# Pairing a minibinder with a strand of the Pur operon repressor

An exposed β-strand poses a particular chemical problem. Its backbone amides and carbonyls already hydrogen-bond with water, so a binder must replace that water with well-aligned partners while fitting its side chains among polar and nonpolar neighbours. Here the strand belongs to the Pur operon repressor from Synergistetes bacterium HGW-Synergistetes-2, and the binder has 63 residues. All structures and outcomes below are computed, and none is a laboratory measurement.

Target sequence: MLQGIAETLADKDRYLPGGLIYYSDLIFNPEIALSLGYAMSSLFAGSQPDVVMTSEVKGIPIAMFAAYAMGVPLAVCRFRNRPSDGSAVGVHYPTANGDVKTMYIGTRQLKRGCRVLVVDDFMRGGSTAAGMLLMAKQFDAEVVGVGIFIASEEPENKAVPAYRSLLTLSHRDGKATLFVTPEK

Starting binder: GVKITITTDEGVTAEDVAEFLRELADPIAEAAEMVEDEPDVDPHVLVGLAPSGKEIKLTIEKE

The predicted pose of the binder on its target:
């Protein structure tokens, strides 16, 4: 399954300027998103999260199915304070461009001291994942893992101390290569 | 009314807090309006980091 997805993503028409890959059609396909969510949950088997945390928008499909596979709710960080979420915690964090962003989570989505699995679709430098780690800290939560669908090898210095990915994006000799992330 | 409380880690300077308040002025105003319109909600919290990595936390609640 992962190898087939990696082969689909090897199509050169999907590669965009700035080291980006087009994959929205895959993650917004329910059958594929379900398979990826189960692969994500398997990657963290035994971690026993109370909740999966992700950010809007493209992280949601895989994270929802990972949460379903693990039998836990999904908590979604937003980039605007939404009245429909009730009272919120907002964390202000730096991005790779030197800009600063605020992400919000409704206080009813996380319980103090819970165990959190962070899941996201794409990671380059890891600033969004680091924002979610800062978010979890506000609830005294334990982050049991950071799982990424596609993680870029570059930059080497990630904003998070540890992560795992399903696929790895590598740039070597001016060539982009996408492959299934090797097991340890 | 609205009660705003600012707490910081040790070593956060007044200039750090001033910059935090400037960057988060709109989020603060938004949160304050929500607190006034929703009398029975939990406090809203905004968190940022000083250049040192130390936390600045602002809590907004109905008084």
């Amino acid at each position: 399954m992962l190898q087939g997805i990696a082969e689909t993503l090897a199509d050169k028409d999907r590669y965009l300027p700035g080291g980006l890959i087009y994959y929205s059609d895959l993650i917004f396909n329910p059958e594929i998103a379900l398979s990826l969510g189960y692969a994500m949950s398997s990657l963290f088997a035994g971690s026993q999260p109370d909740v999966v945390m992700t950010s809007e928008v493209k992280g949601i499909p895989i994270a929802m199915f990972a949460a379903y596979a693990m039998g836990v709710p999904l908590a979604v960080c937003r980039f605007r304070n939404r009245p429909s979420d009730g009272s919120a915690v907002g964390v202000h964090y730096p991005t790779a461009n030197g800009d600063v962003k605020t992400m919000y989570i409704g206080t009813r989505q996380l319980k103090r001291g819970c165990r959190v699995l962070v899941v996201d679709d794409f990671m380059r430098g890891g600033s969004t994942a680091a924002g979610m780690l800062l978010m979890a800290k506000q609830f005294d939560a334990e982050v049991v893992g950071v799982g990424i669908f596609i993680a870029s090898e570059e930059p080497e210095n990630k904003a998070v101390p540890a992560y795992r990915s399903l696929l790895t994006l590598s740039h070597r000799d001016g060539k982009a290569t996408l492959f299934v992330t090797p097991e340890k | 009314g609205v009660k705003i409380t600012i707490t910081t880690d040790e070593g956060v300077t007044a200039e750090d807090v001033a910059e935090f308040l400037r960057e988060l002025a709109d989020p603060i105003a938004e949160a304050a309006e929500m607190v006034e319109d929703e009398p029975d909600v939990d406090p809203h919290v905004l968190v940022g980091l000083a250049p040192s990595g130390k936390e600045i936390k602002l809590t907004i609640e109905k008084e």

Residues numbered up to 63 below are the binder's, and those from 81 upward are the target's. At the start, the binder's second strand pairs with the target's backbone, V45 with A88 and G90, and V47 with G90 and H92. The binder's first helix meets N81, P83 and H92, while its third strand reaches K137 and Q138 on a target helix. Each round mutates the best design so far, called the parent sequence.

## Round 1: E23D/D42E/L46F

Binding to the target under E23D/D42E/L46F is predicted to be impaired. In the parent sequence, helix residue E23 hydrogen-bonds to H92, the loop backbone at D42 bonds to S87, and strand residue L46 lies against G90. The variant has no reliable placement, so the shortened acid, the lengthened acid and the new ring cannot be judged separately.

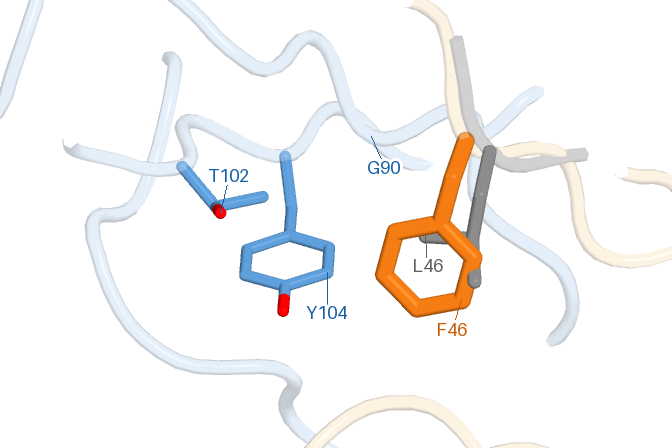
L46F near target G90, T102 and Y104, with the old side chain in gray, the new one in orange and target residues in blue. Each close-up shows one of several predicted models, with close polar atoms joined by dashes; the discussion ignores those that don't recur across predictions.

## Round 2: D42A/V45A/L46M

The D42A/V45A/L46M variant is modelled as a weaker binder than the parent sequence. Its position on the target is uncertain. Alanine can still make backbone hydrogen bonds, but offers less surface to V89 than V45 does. That may matter, as may the lost charge at 42 or the more flexible chain over G90.

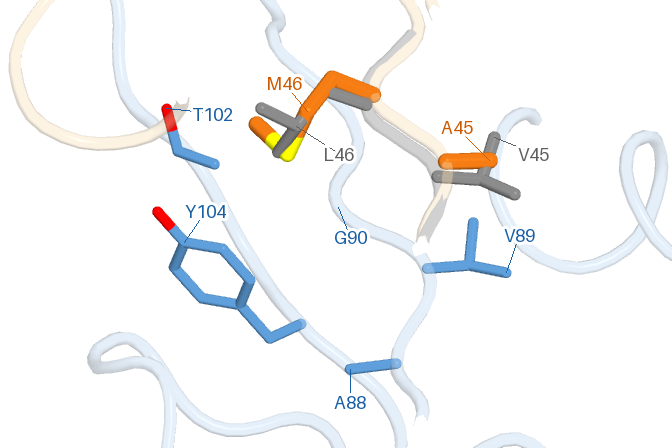
V45A and L46M with target A88, V89, G90, T102 and Y104.

## Round 3: L46I/L49T

Computed binding strength for L46I/L49T is far lower than for the parent sequence. No dependable pose emerges. Isoleucine changes the branching over G90, and threonine puts a smaller, more polar group where L49 meets L134. Losing that leucine pairing is a plausible cause, though not an isolated one.

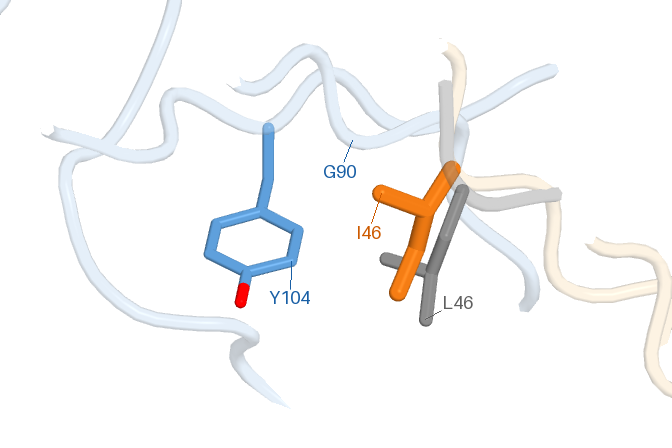
L46I with target G90 and Y104, the variant overlaid on the earlier design's pose.

## Round 4: E55L/K57M

The thing to know about E55L/K57M is that it greatly weakens the predicted interaction. On the parent's third strand, E55 forms a salt bridge with K137, and both E55 and K57 hydrogen-bond to Q138. Leucine and methionine cannot reproduce this polar chemistry, which may explain why the variant finds no settled position.

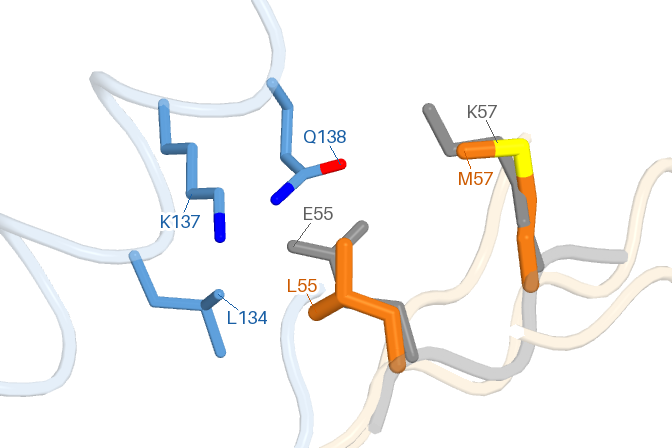
E55L and K57M with target L134, K137 and Q138.

## Round 5: D40E/V45Y/L46H

If the binder undergoes D40E/V45Y/L46H, its complex is expected to form more readily. Y45 keeps the strand pairing and the V89 contact, and also reaches T107. Whereas L46 rests on G90, H46 lies against H92 and Y104, and its imidazole hydrogen-bonds to H92. In the loop, E40 makes a backbone bond with S87, where D40 has no lasting contact.

Neighbours adjust too. V41 meets P83, H44 bonds to N81 instead of resting on S87, the backbone bond to S87 passes from D42 to P43, and E23 releases H92. The gain belongs to the set, and all three mutations enter the parent sequence.

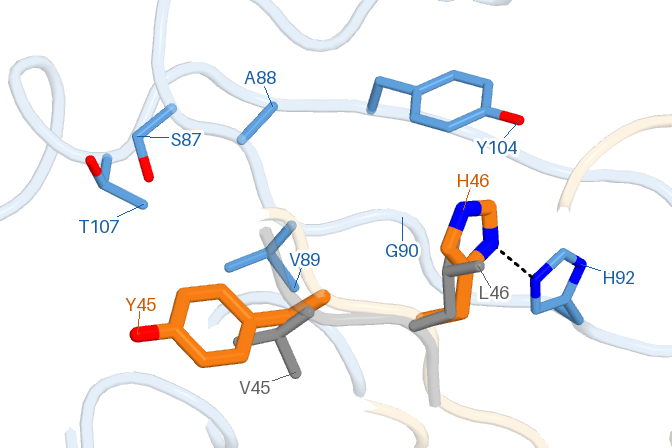
V45Y and L46H with target S87, A88, V89, G90, H92, Y104 and T107.

## Round 6: D42E

Taken alone, D42E is predicted to bind much less tightly than the parent sequence. D42 only grazes S87, yet adding a methylene leaves the binder without a clear pose. The contacts do not explain so large an effect.

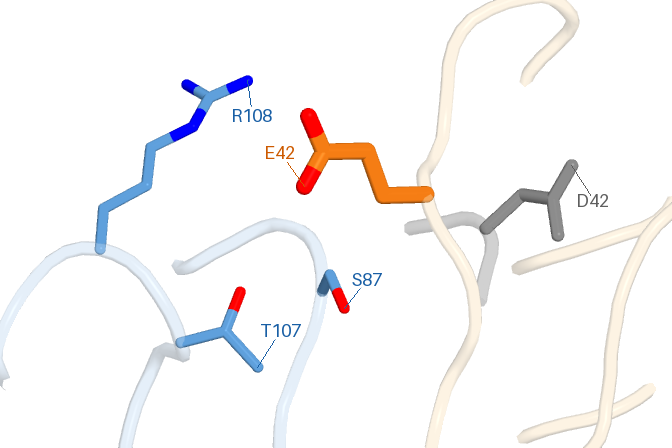
D42E with target S87, T107 and R108.

## Round 7: P43Y

Binding under P43Y is predicted to improve. At the start of the second strand, Y43 keeps the backbone bond to S87, lays its ring against S87 and T107, and pairs with the backbone of A88. Proline has no amide hydrogen to donate, so replacing it plausibly extends the strand pairing.

Elsewhere, P27 meets H92, V47 meets L134 and D42 regains its bond to S87. The E40–S87, H46–Y104 and E55–Q138 interactions drop out. P43Y is carried forward.

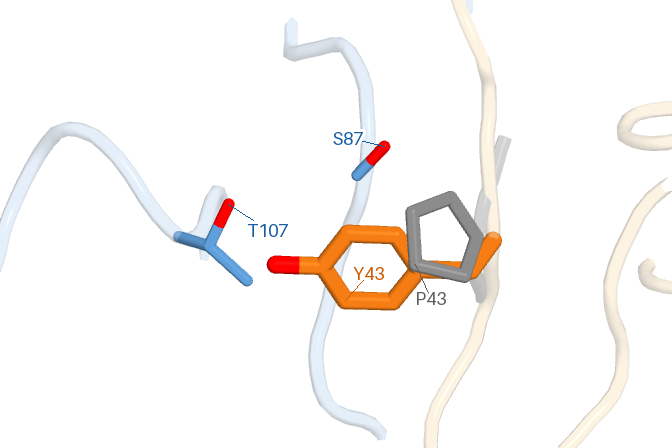
P43Y with target S87 and T107.

## Round 8: V41A/L49H

The V41A/L49H variant is modelled as a far weaker binder than the parent sequence. It cannot be placed with confidence. Loop residue V41 covers P83 and G86, and L49 covers L134. Shrinking one and making the other polar probably costs hydrophobic contact, in unknown shares.

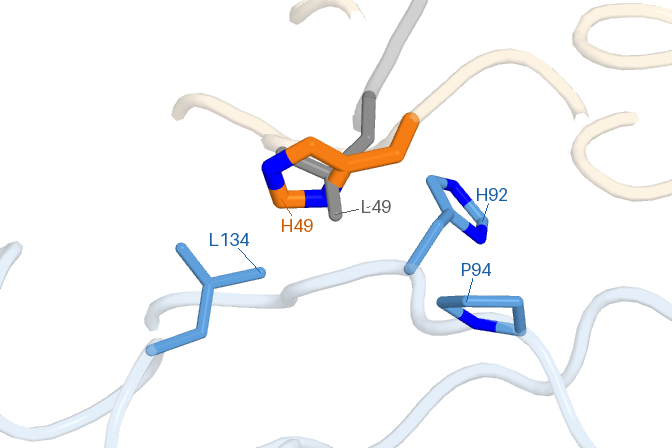
L49H with target H92, P94 and L134.

## Round 9: Y45W

Computed binding strength for Y45W seems level with the parent sequence. Both rings touch V89 and Q138, and both backbones pair with A88 and G90. Tryptophan adds a hydrogen bond to Q138 without evident benefit, perhaps because it merely replaces one to water. Y45 stays.

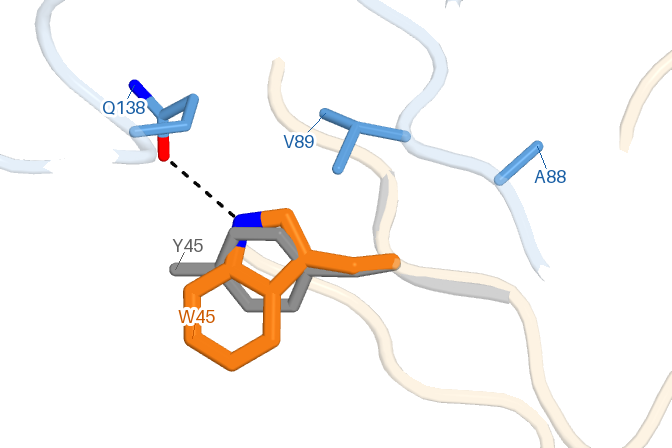
Y45W with target A88, V89 and Q138.

## Round 10: D42E/Y43A

D42E/Y43A strengthens the predicted interaction. E42 bonds to S87 through its backbone, as D42 does. A43 gives up the ring contacts but keeps the backbone bonds to S87 and A88, while Y45 reaches T107 again.

This suggests that round 7 owes more to freeing the backbone than to adding a ring. D42E, so costly in round 6 beside proline, apparently depends on its context. Both mutations join the parent sequence.

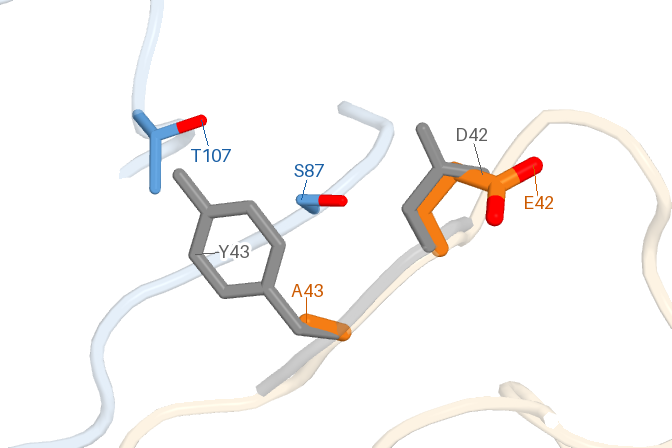
Y43A and D42E with target S87 and T107.

## Round 11: L24F/E42M/G48D

With L24F/E42M/G48D, the complex is expected to form much less readily. No trustworthy arrangement is found. Helix residue L24 rests on H92, which strand residue G48 just brushes, so larger side chains may crowd this region. Methionine also removes the charge beside S87, leaving the cause unresolved.

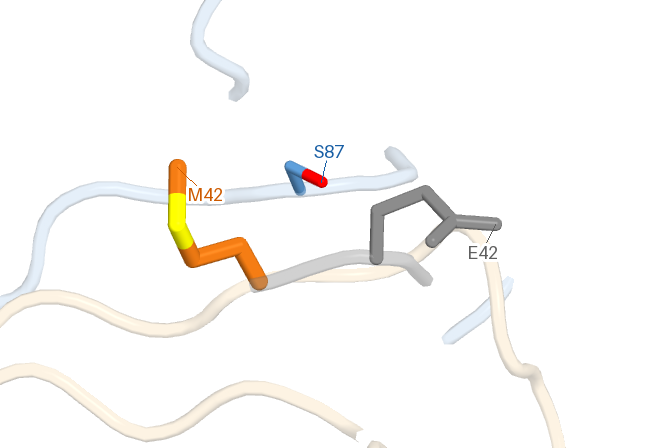
E42M with target S87, the variant overlaid on the earlier design's pose.

## Round 12: D37N/G48S/K57R

The D37N/G48S/K57R variant is predicted to bind about as tightly as the parent sequence. Helix position 37 still has no lasting target contact, and S48 and R57 only skim H92 and Q138, respectively, like the residues they replace. E55 recovers its bond to Q138, but the parent sequence is unchanged.

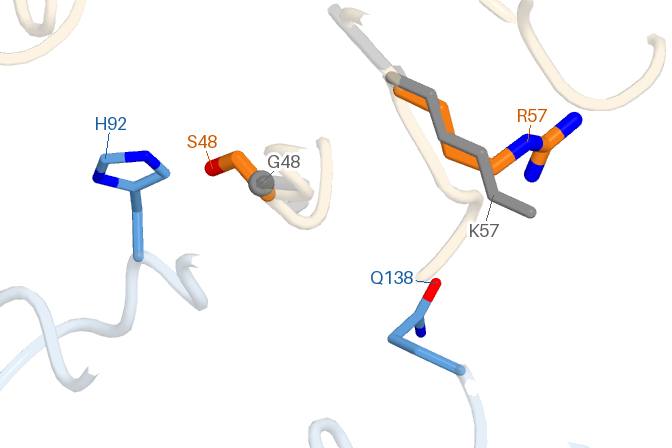
G48S and K57R with target H92 and Q138.

## Round 13: T7E/G48S

Binding under T7E/G48S is predicted to be severely impaired. The pose becomes indeterminate, although T7, on the first strand, has no stable target contact and G48 hardly meets H92. Since round 12 tolerates serine, the contacts offer no simple explanation.

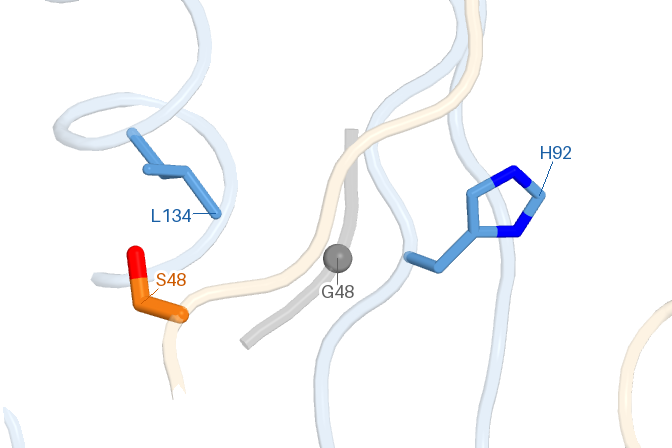
G48S with target H92 and L134, the variant overlaid on the earlier design's pose.

## Round 14: E30A/Y45H/L49E

The E30A/Y45H/L49E variant is modelled as a much weaker binder than the parent sequence. A30, in the helix, loses a faint contact with N81. H45 keeps the strand pairing and V89 but misses T107, and E49 sets a carboxylate against nonpolar L134. E55 bonds to Q138, while P27 leaves H92 and V47 leaves V91. Poorer hydrophobic packing is a likely contributor.

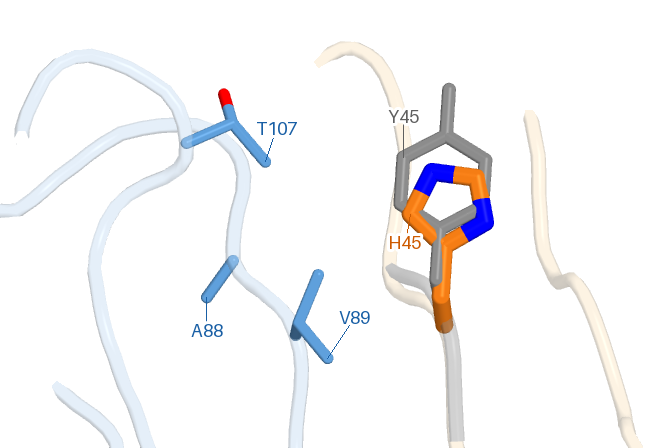
Y45H with target A88, V89 and T107.

## Round 15: G48S

Computed binding strength for G48S is far below that of the parent sequence. The slight contact with H92 gives way to an unresolved pose. Serine alone can therefore account for round 13, and its companions in round 12 apparently compensate in a way the contacts do not reveal.

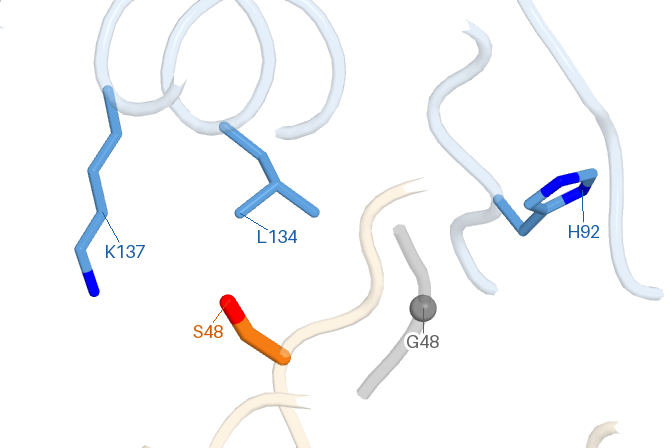
G48S with target H92, L134 and K137, the variant overlaid on the earlier design's pose.

## Round 16: E23D/E42D/E55Y

E23D/E42D/E55Y sharply weakens the predicted interaction. Position 23 still grazes V100, and position 42 keeps its backbone bond to S87. Y55 trades the K137 salt bridge for contact with L134, and the P27–H92 and V47–V91 contacts vanish. As in round 4, the lost ion pair is a suspect, but it is not tested alone.

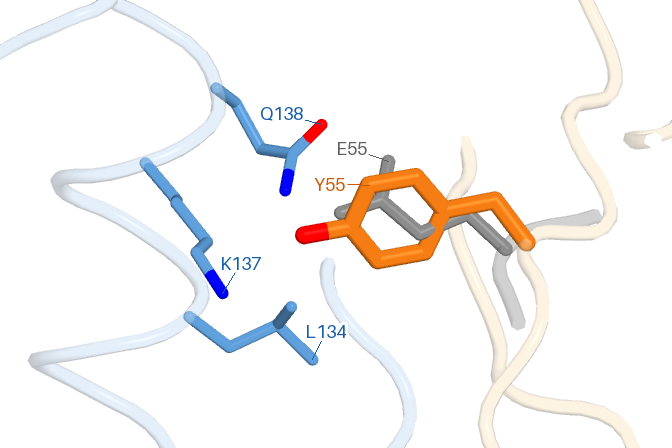
E55Y with target L134, K137 and Q138.

## Round 17: V47K

If the binder undergoes V47K, its complex is expected to form far less readily. V47 pairs with G90 and H92 while its side chain nestles against V91 and Q138. The lysine variant has no convincing pose, probably because a long, charged chain fits poorly where a compact, strand-favoring valine sits.

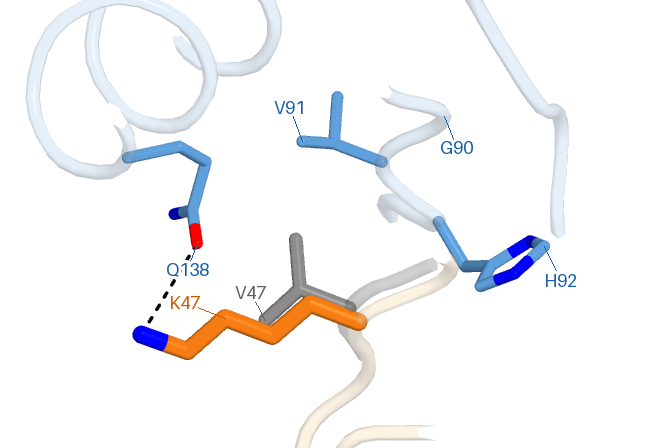
V47K with target G90, V91, H92 and Q138.

## What this target asks of a binder

The best design comes from round 10 and differs from the start by D40E/D42E/P43A/V45Y/L46H. Its predicted binding is far better, and its interface is modelled with confidence.

Final binder: GVKITITTDEGVTAEDVAEFLRELADPIAEAAEMVEDEPEVEAHYHVGLAPSGKEIKLTIEKE

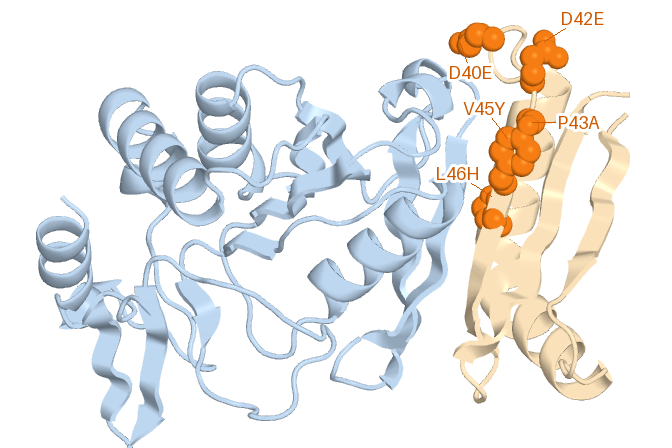
The final complex, with the target in pale blue, the binder in pale orange and side chains that differ from the start as orange spheres.

The predictions favor a binder strand paired with target A88, G90 and H92 through positions 43, 45 and 47, led in by backbone bonds to S87. Position 43 does better with a free amide hydrogen, and alanine suffices. A large aromatic at 45 suits V89, histidine at 46 supplies a hydrogen bond to H92, and valine at 47 fits against V91.

Around this strand, the favored design keeps L49 against L134, M34 and V41 against P83, L24 and P27 against H92, and an acid at 55 facing K137. The predictions argue against lysine at 47 and, less directly, against polar residues at 49 or an uncharged residue at 55. Glycine is the safer choice at 48, and substitutions there or at 42 need to be judged in the context of the whole sequence.